Student: The target is a MoaD/ThiS family protein from Pseudomonadota: MAHIELPSQLSSLVPAQTCFEITASNLKEVFEQIDEIAPMVRSQIFDSTGAIRQFVGLFLDEHQIHEIGHGMQPVRENSRVVIMMAVAGG

The starting binder is a nanobody: QVQLQESGGGLVQAGGSLRLSCAASGNSIKDYGAGWYRQAPGKEREFVASISRGGALVYADSVKGRFTISRDNAKNTVYLQMNSLKPEDTAVYYCAVTRKKDLLRESAYDYWGQGTQVTVSS

Folding the sequences together gives this model.
């Protein structure tokens, strides 16, 4: 299963240090499955146009994804999807 | 209406294993998300694990790699396999289900079991 890591800045929506395990073939499916668990997370990562929000980093297997597009980036067994949020002044 | 009954709790030595079952009745739970919570004496009830109706799994960091949530829709039952148990896992364990898509908030769960005691001795 793919492993999903969310930033601690989302602790009001997701309990801190929560680990997600998802069966998915691409990033589109990853986020569709996150919607089944924690639907408020999507709007913290993407704006209304589907672009990754400012100060949000999305990483797939340690490579930063700058634009998700249609989400067809391949996800493998034991892939890690990491979302990071920068803090202002930080 | 869904009614939930937990079973499989008990006393076990540290490093041991238990399997909790949560039998549902009154309605099928195949379209529900399910979760396990626990409450130790003097503490607030805390999230342990959840499984979406689509099979996505979520674990509290404290139990990842040791606990496994699963479901058997044909038996209308949710399970929690607990391995490598520690004294810190001692608590009453509750199962809960919801039709909502918010499986990480305690308040989202519509139906709760009565709980089963798990005691881990050193």
């Amino acid at each position: 299963m793919a492993h999903i890591e969310l930033p601690s800045q989302l602790s009001s929506l997701v309990p801190a240090q929560t680990c997600f395990e998802i069966t998915a073939s691409n990033l589109k499916e990853v986020f569709e499955q996150i919607d089944e668990i924690a639907p408020m997370v999507r709007s913290q990562i993407f704006d209304s146009t589907g672009a990754i929000r400012q100060f949000v980093g999305l990483f797939l297997d340690e490579h930063q994804i700058h634009e998700i597009g249609h989400g067809m980036q391949p996800v493998r067994e034991n892939s890690r999807v990491v979302i990071m949020m920068a803090v202002a002044g930080g | 209406q869904v009614q939930l009954q937990e079973s499989g709790g008990g006393l076990v030595q540290a490093g041991g294993s238990l399997r909790l079952s949560c039998a549902a009745s009154g309605n099928s739970i195949k379209d529900y998300g399910a979760g396990w919570y626990r409450q130790a004496p003097g503490k607030e009830r805390e999230f342990v694990a959840s499984i979406s109706r689509g099979g996505a799994l979520v674990y509290a960091d404290s139990v990842k790699g040791r606990f496994t949530i699963s479901r058997d829709n044909a038996k209308n039952t949710v399970y929690l396999q607990m391995n490598s148990l520690k004294p810190e896992d001692t608590a009453v364990y509750y199962c809960a289900v919801t039709r909502k898509k918010d499986l990480l908030r305690e308040s989202a769960y519509d139906y709760w079991g009565q709980g089963t005691q798990v005691t881990v001795s050193s």

How does it sit on the target?

Tutor: Every structure and outcome here is computed, not measured. Numbering runs sequentially along each chain, without an antibody scheme.

In the binder's CDR2 loop, Leu57 and Tyr59 make backbone hydrogen bonds with Glu21 and Cys19 of a target strand. Between them, Val58 rests on target Phe20 and the helical Ile37. In CDR3, Leu103 bonds to that isoleucine's backbone, while Leu104 covers target Val14, Pro15, Phe20 and Ile37. Binder Arg53 forms a salt bridge with target Glu36.

Student: Binder Ala56 touches target Ile37, and Leu57 meets target Met1 and Glu21. Would Ala56→Arg with Leu57→Asp help or hurt the interaction?

Tutor: Hurt, badly, in the prediction. No reliable pose emerges, perhaps because new charges are hard to accommodate beside the paired strands.

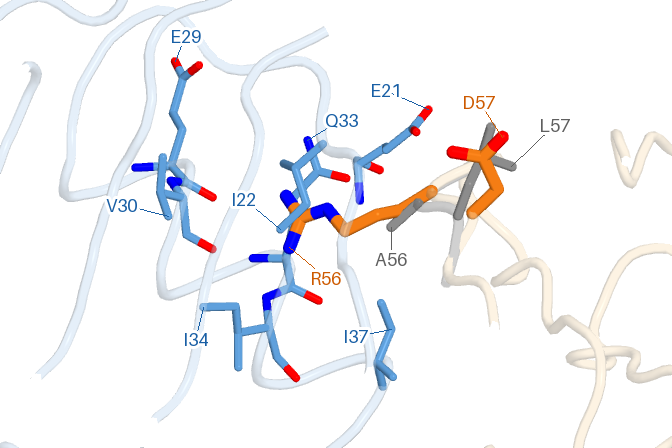
Ala56→Arg and Leu57→Asp on the parent's pose near target Glu21 and Ile37, with old side chains gray, new ones orange and target residues blue. In every panel, a dashed line is a polar contact in that particular model; the text goes by what most predictions agree on, which may be fewer bonds.

Student: Binder Ser52 grazes target Glu36 and Ile37, and Leu104 covers the patch around target Phe20. Does it bind better with Ser52→Ala and Leu104→Tyr?

Tutor: No, predicted binding is worse, with no trustworthy placement. Tyrosine may be too bulky for that patch, though either mutation could be responsible.

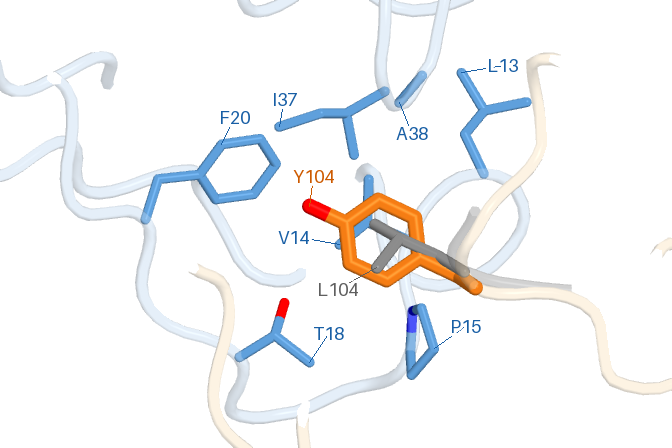
Leu104→Tyr beside target Val14, Pro15, Phe20 and Ile37.

Student: Binder Val58 rests on target Phe20 and Ile37, while Arg105 skims target Ser12 and Leu13. Do Val58→Ser and Arg105→Lys weaken the interaction?

Tutor: No, the modelled interaction is essentially unaffected, and the parent sequence stays. Ser58 keeps both neighbours and Lys105 makes no lasting contact. A smaller side chain seems sufficient at 58.

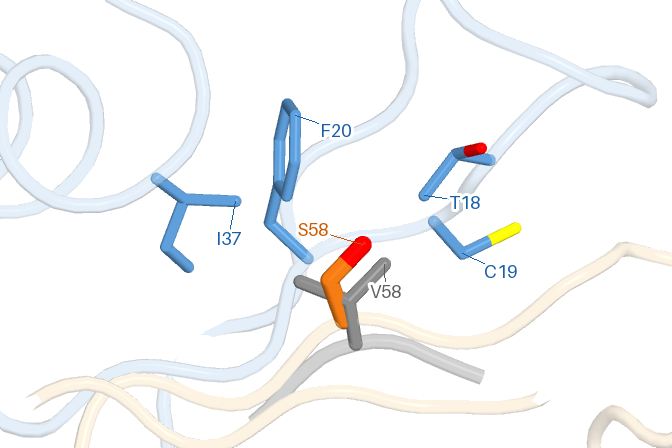
Val58→Ser beside target Phe20 and Ile37.

Student: Binder Val58 and Leu103 both lean on target Ile37. Do Val58→Phe and Leu103→Val make the binder stickier?

Tutor: No, it is predicted to be far less sticky, with no convincing pose. The ring may crowd the interface, or valine's branching may disturb the backbone bond at 103.

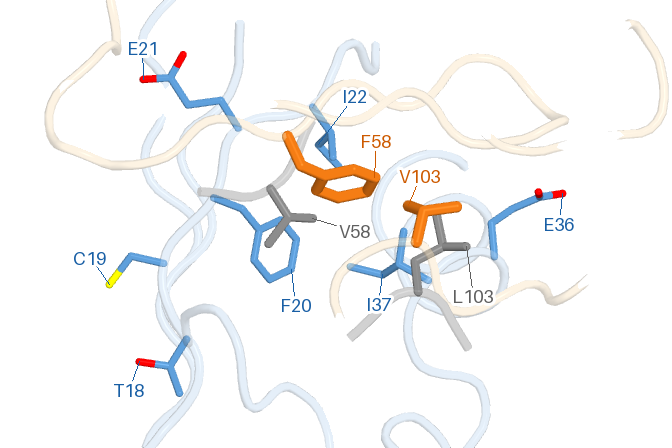
Val58→Phe and Leu103→Val around target Phe20 and Ile37.

Student: Binder Gly54 hardly reaches target Gln33, and Ala56 touches target Ile37. Do Gly54→Arg and Ala56→Ser raise, lower or preserve binding?

Tutor: They raise predicted binding, and this candidate becomes the parent sequence. Arg54 forms a salt bridge with target Glu36, and Ser56 hydrogen-bonds to target Gln33 while still touching Ile37. These polar links to the helix plausibly outweigh two losses: binder Asp61's backbone bond to target Gln17, and binder Lys101's contact with target Pro39.

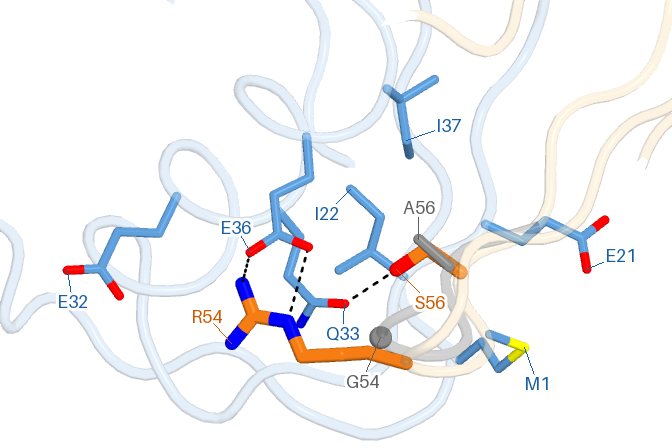
Gly54→Arg and Ala56→Ser near target Gln33, Glu36 and Ile37.

Student: Binder Lys30 and Asp31 have no steady partners, Ser56 bonds to target Gln33, and Lys101 lies against target Glu36. Would Lys30→Ser, Asp31→Gly, Ser56→Gly and Lys101→Arg help or hurt?

Tutor: Neither, really, by the prediction, so they are not kept. Gly56 only brushes the target, Arg101 still meets Glu36, and positions 30 and 31 remain uninvolved. The serine's hydrogen bond may be dispensable.

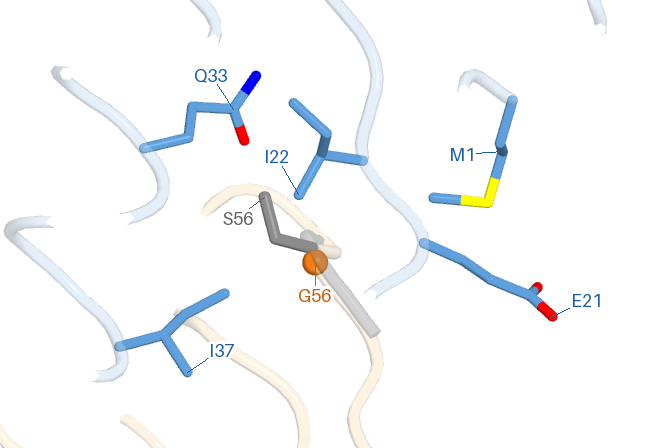
Ser56→Gly near target Ile22, Gln33 and Ile37.

Student: Binder Ser56 and Val58 both touch target Ile37. Is binding better with Ser56→Phe and Val58→Phe?

Tutor: No, it is computed to be far worse, without a dependable pose. Two large rings probably keep CDR2 from lying close to the target.

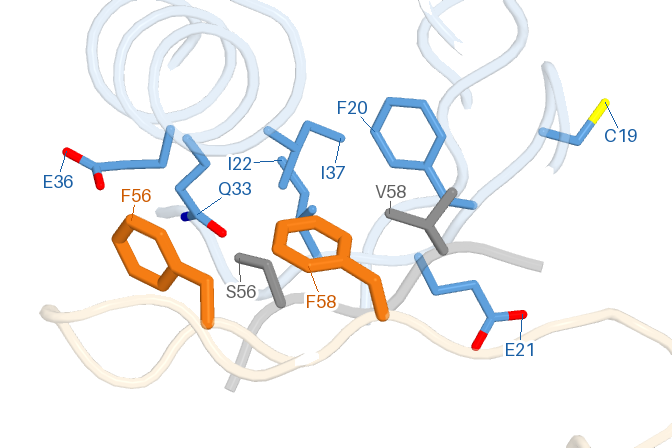
Ser56→Phe and Val58→Phe near target Phe20, Gln33 and Ile37.

Student: Binder Tyr59 bonds to target Cys19's backbone, and Asp102 rests on target Pro39. Do Tyr59→His and Asp102→Phe weaken the interaction?

Tutor: Yes, they weaken the predicted interaction. Both new residues keep those contacts, although binder Leu57 stops packing against target Glu21. The contacts offer no clear explanation.

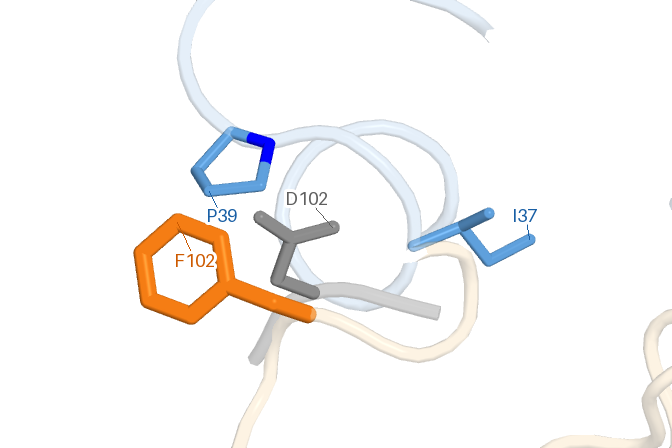
Asp102→Phe beside target Ile37 and Pro39.

Student: Binder Ser56, Val58 and Leu103 surround target Ile37, while Arg105 grazes target Leu13 and Met40. Do Ser56→Ala, Val58→Thr, Leu103→Pro and Arg105→His make it stickier?

Tutor: No, much less sticky in the prediction, and its placement is uncertain. Proline is a suspect, since it lacks an amide hydrogen and constrains the backbone where Leu103 bonds to the target, but no single mutation is isolated.

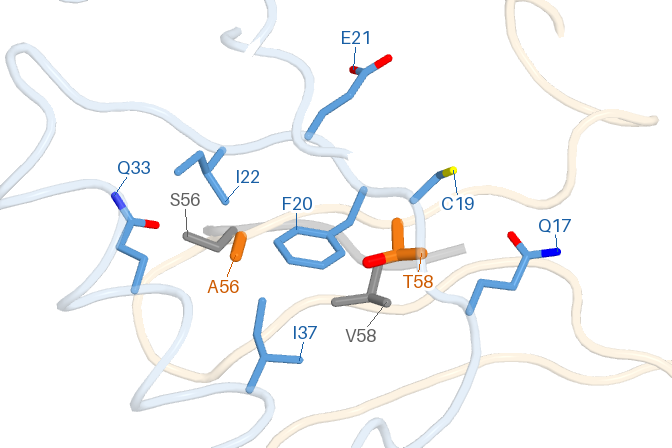
Ser56→Ala and Val58→Thr near target Phe20, Gln33 and Ile37.

Student: Binder Ser56 bonds to target Gln33, and Leu103 to target Ile37. Tell me whether Ser56→Pro with Leu103→Gly raises, lowers or preserves binding.

Tutor: It lowers expected binding sharply, leaving no credible pose. Glycine removes a hydrophobic side chain, and proline may distort CDR2 just before the strand pairing.

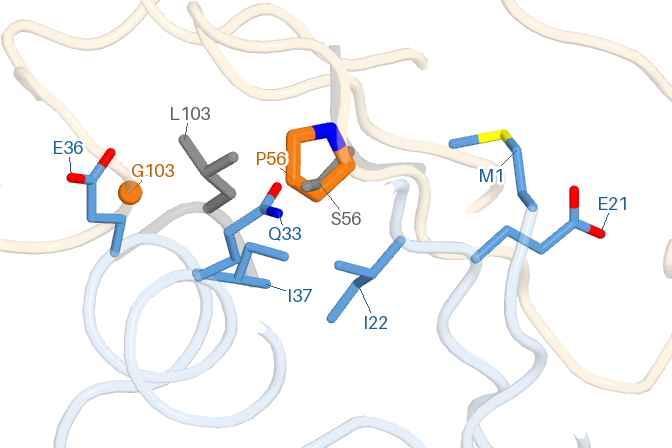
Ser56→Pro and Leu103→Gly on the parent's pose near target Gln33 and Ile37.

Student: Binder Tyr59 pairs with target Cys19, and Leu104 covers target Val14, Pro15, Phe20 and Ile37. Would Tyr59→Arg and Leu104→Trp help or hurt?

Tutor: They are predicted to hurt. Arg59 keeps the backbone bond and adds a salt bridge to target Glu21. Trp104, however, lies on target Leu13, Val14 and Pro15, giving up Phe20 and Ile37. Losing that central hydrophobic packing may cost more than the charge pair returns.

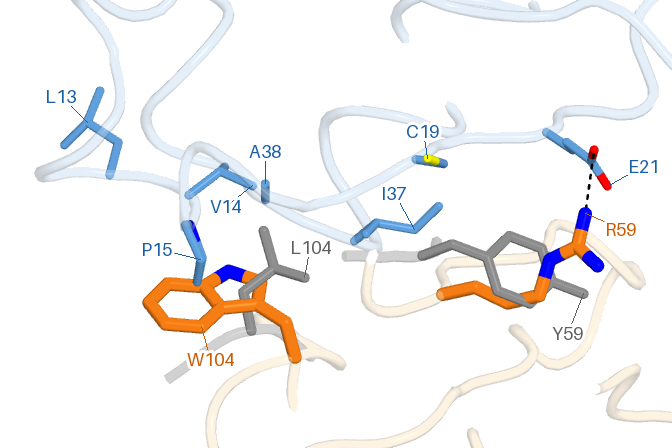
Tyr59→Arg and Leu104→Trp near target Leu13, Val14, Pro15 and Glu21.

Student: Binder Arg53 skims target Glu36, Arg54 forms a salt bridge with it, and Asp102 and Leu103 touch target Pro39 and Ile37 respectively. Does it bind better with Arg53→Tyr, Arg54→His, Asp102→Ser and Leu103→Lys?

Tutor: No, far worse as modelled, with no reliable arrangement. Removing both arginines near the glutamate and putting a charge against the isoleucine could each contribute.

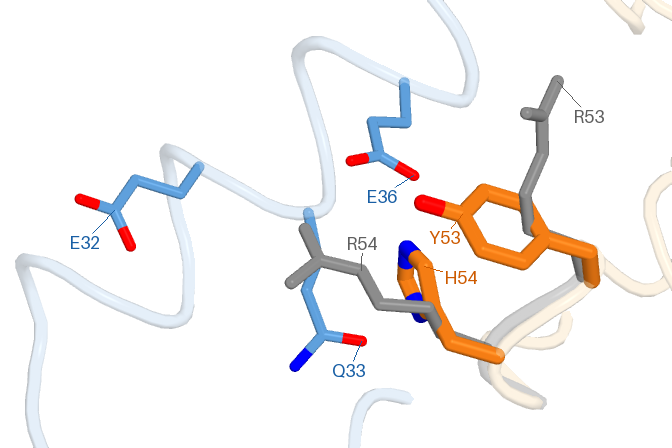
Arg53→Tyr and Arg54→His on the parent's pose near target Glu32, Gln33 and Glu36.

Student: Binder Ser56, Leu57 and Tyr59 bond to target Gln33, Glu21 and Cys19 respectively, and Leu104 fills the hydrophobic patch. Do Ser56→Asn, Leu57→His, Tyr59→Phe and Leu104→Phe weaken the interaction?

Tutor: Yes, the computed interaction weakens greatly. Yet those bonds persist, Asn56 adds one to target Thr23's backbone, His57 adds one to target Glu21, and Phe104 also reaches target Ala38. The contacts don't explain the drop, and more of them need not mean a better fit.

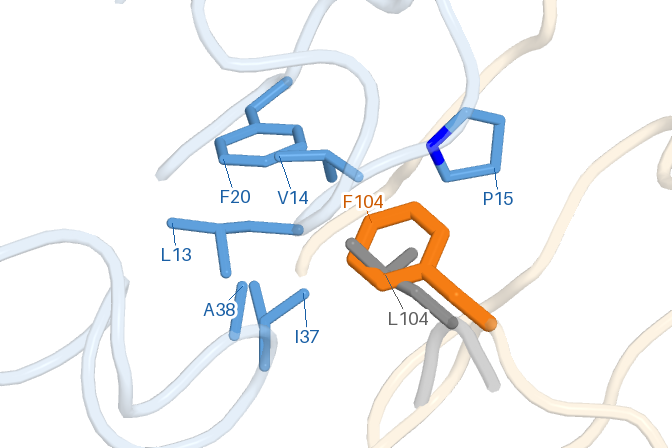
Leu104→Phe among target Val14, Phe20, Ile37 and Ala38.

Student: Binder Ser56 meets target Gln33 and Ile37, and Val58 meets target Thr18, Phe20 and Ile37. Do Ser56→Asn and Val58→Leu make it stickier?

Tutor: No, it is expected to be far less sticky, and no clear pose appears. Both side chains grow, which again suggests little room beneath CDR2.

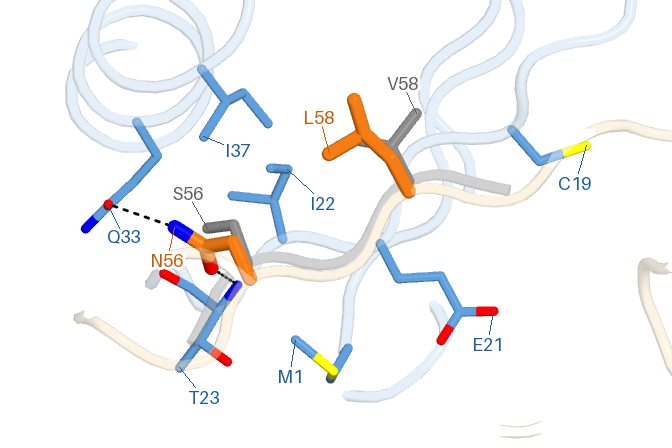
Ser56→Asn and Val58→Leu near target Ile22, Gln33 and Ile37.

Student: Binder Gly55 grazes target Met1, and Leu103 holds target Ile37. Do Gly55→Met and Leu103→Tyr raise, lower or preserve binding?

Tutor: They lower predicted binding. Met55 makes only glancing contact. Tyr103 keeps its hold on Ile37 and hydrogen-bonds to target Glu36, but binder Arg54 loses its salt bridge there. Tyrosine may compete for the glutamate, a cost that new bonds from binder Ser56 and Asp102 apparently fail to offset.

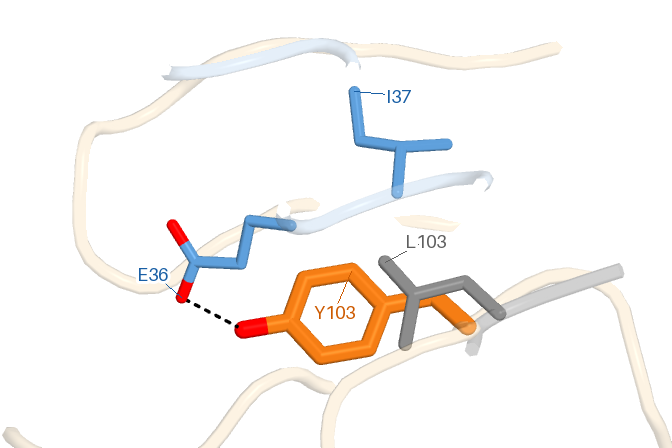
Leu103→Tyr beside target Glu36 and Ile37.

Student: Binder Tyr59 pairs with target Cys19, and Lys101 lies against target Glu36. Would Tyr59→His and Lys101→Arg help or hurt?

Tutor: Help, according to the prediction, so both enter the parent sequence. Arg101 stays against Glu36, while His59 loses the backbone bond and merely brushes target Gln17. These contacts don't account for the gain. It does suggest that Phe102 was the burden in the earlier His59 candidate, though the accompanying mutations differ.

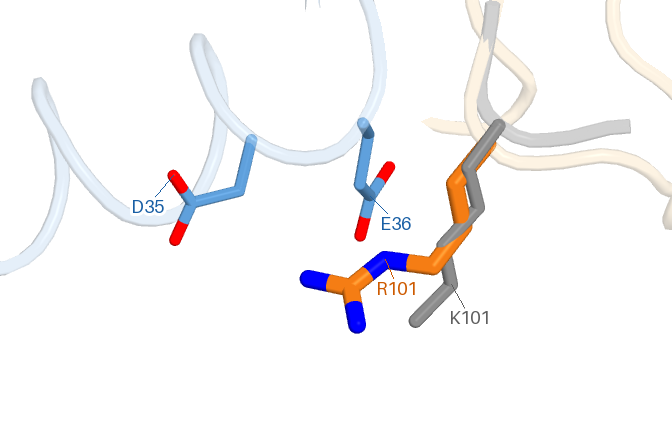
Lys101→Arg beside target Asp35 and Glu36.

Student: Binder Ser56 meets target Ile22 and Gln33, Arg101 and Asp102 touch target Glu36 and Pro39 respectively, and Leu104 covers target Val14, Phe20 and Ile37. Does it bind better with Ser56→Glu, Arg101→Tyr, Asp102→Asn and Leu104→Phe?

Tutor: No, predicted binding is far worse, and the binder cannot be placed with confidence. Adding a negative charge at 56 and removing a positive one at 101 may suit the acidic helix poorly, and a ring at 104 may fit less well than leucine. Their effects can't be separated here.

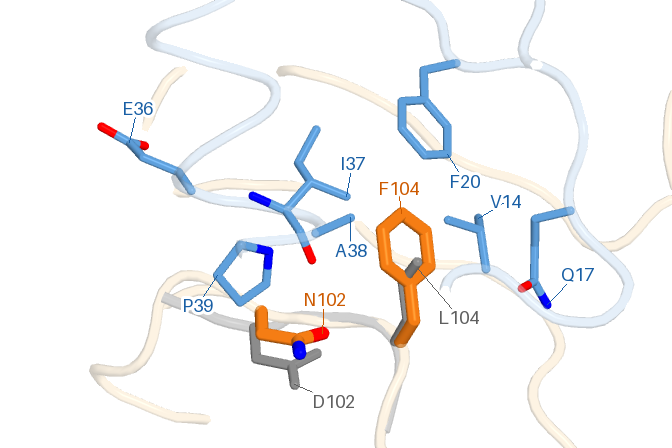
Asp102→Asn and Leu104→Phe on the parent's pose near target Val14, Phe20, Ile37 and Pro39.

Student: Binder Arg53 now forms a salt bridge with target Glu36, which Arg101 also touches. Ser56 meets target Ile22 and Gln33, and Val58 meets target Gln17, Phe20 and Ile37. Do Arg53→His, Ser56→Ala, Val58→Ala and Arg101→Lys weaken the interaction?

Tutor: No, the predicted interaction tightens, and this candidate becomes the parent sequence. His53 rests on target Glu36, both alanines touch target Ile37, and Ala58 also keeps target Phe20. Lys101 only skims the surface. Binder Leu57 and Leu104 gain packing on target Glu21 and Ala38 respectively. Smaller side chains may let CDR2 settle closer, although no one mutation can take the credit.

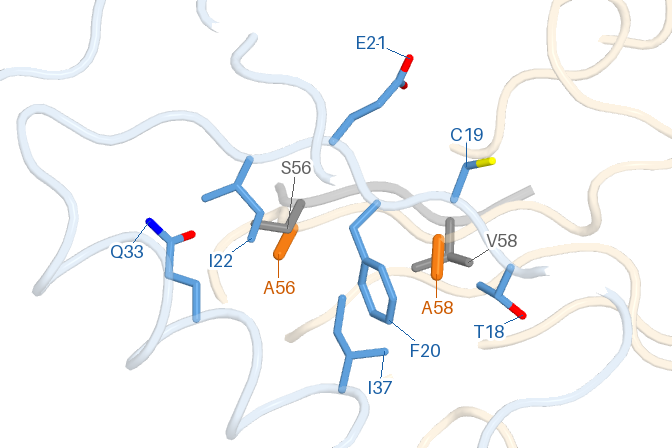
Ser56→Ala and Val58→Ala near target Phe20, Ile22, Gln33 and Ile37.

Student: Which design comes out best overall?

Tutor: That last candidate: QVQLQESGGGLVQAGGSLRLSCAASGNSIKDYGAGWYRQAPGKEREFVASISHRGALAHADSVKGRFTISRDNAKNTVYLQMNSLKPEDTAVYYCAVTRKKDLLRESAYDYWGQGTQVTVSS

It differs from the start by Arg53→His, Gly54→Arg, Val58→Ala and Tyr59→His, since positions 56 and 101 are back to their original residues. It is predicted to bind far better than the starting design, though confidence in the modelled interface is only moderate.

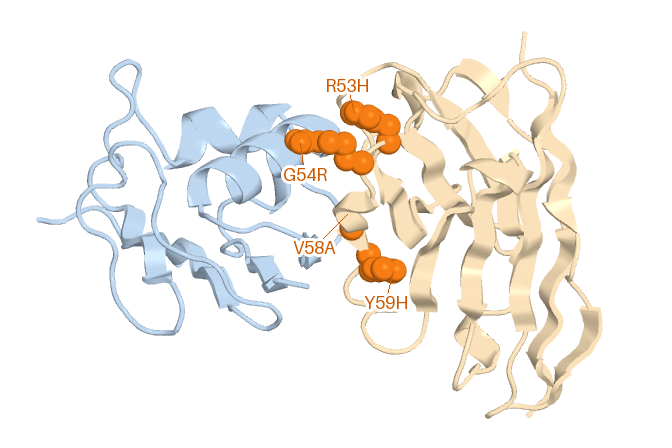
The whole final complex, with the target pale blue, the binder pale orange and the side chains that differ from the start as orange spheres.

Student: So what does this target want from a binder?

Tutor: The predictions favor a close hydrophobic fit around target Phe20 and Ile37, framed by backbone hydrogen bonds. Binder Leu57 and His59 pair with target Glu21 and Cys19 in the final model, Leu103 holds target Ile37, and Leu104 fills the neighbouring patch. Binder positions 56 and 58 do best with small side chains, such as alanine. At the edge, the favored designs have arginine at 54, within reach of target Glu36, and keep Asp102 against target Pro39.

The predictions argue against bulk, charge or proline at 56, anything larger than valine at 58, aromatic rings at 104, and replacing Leu57 or Leu103. Those mutations always come with others, so these are recurring patterns rather than isolated effects.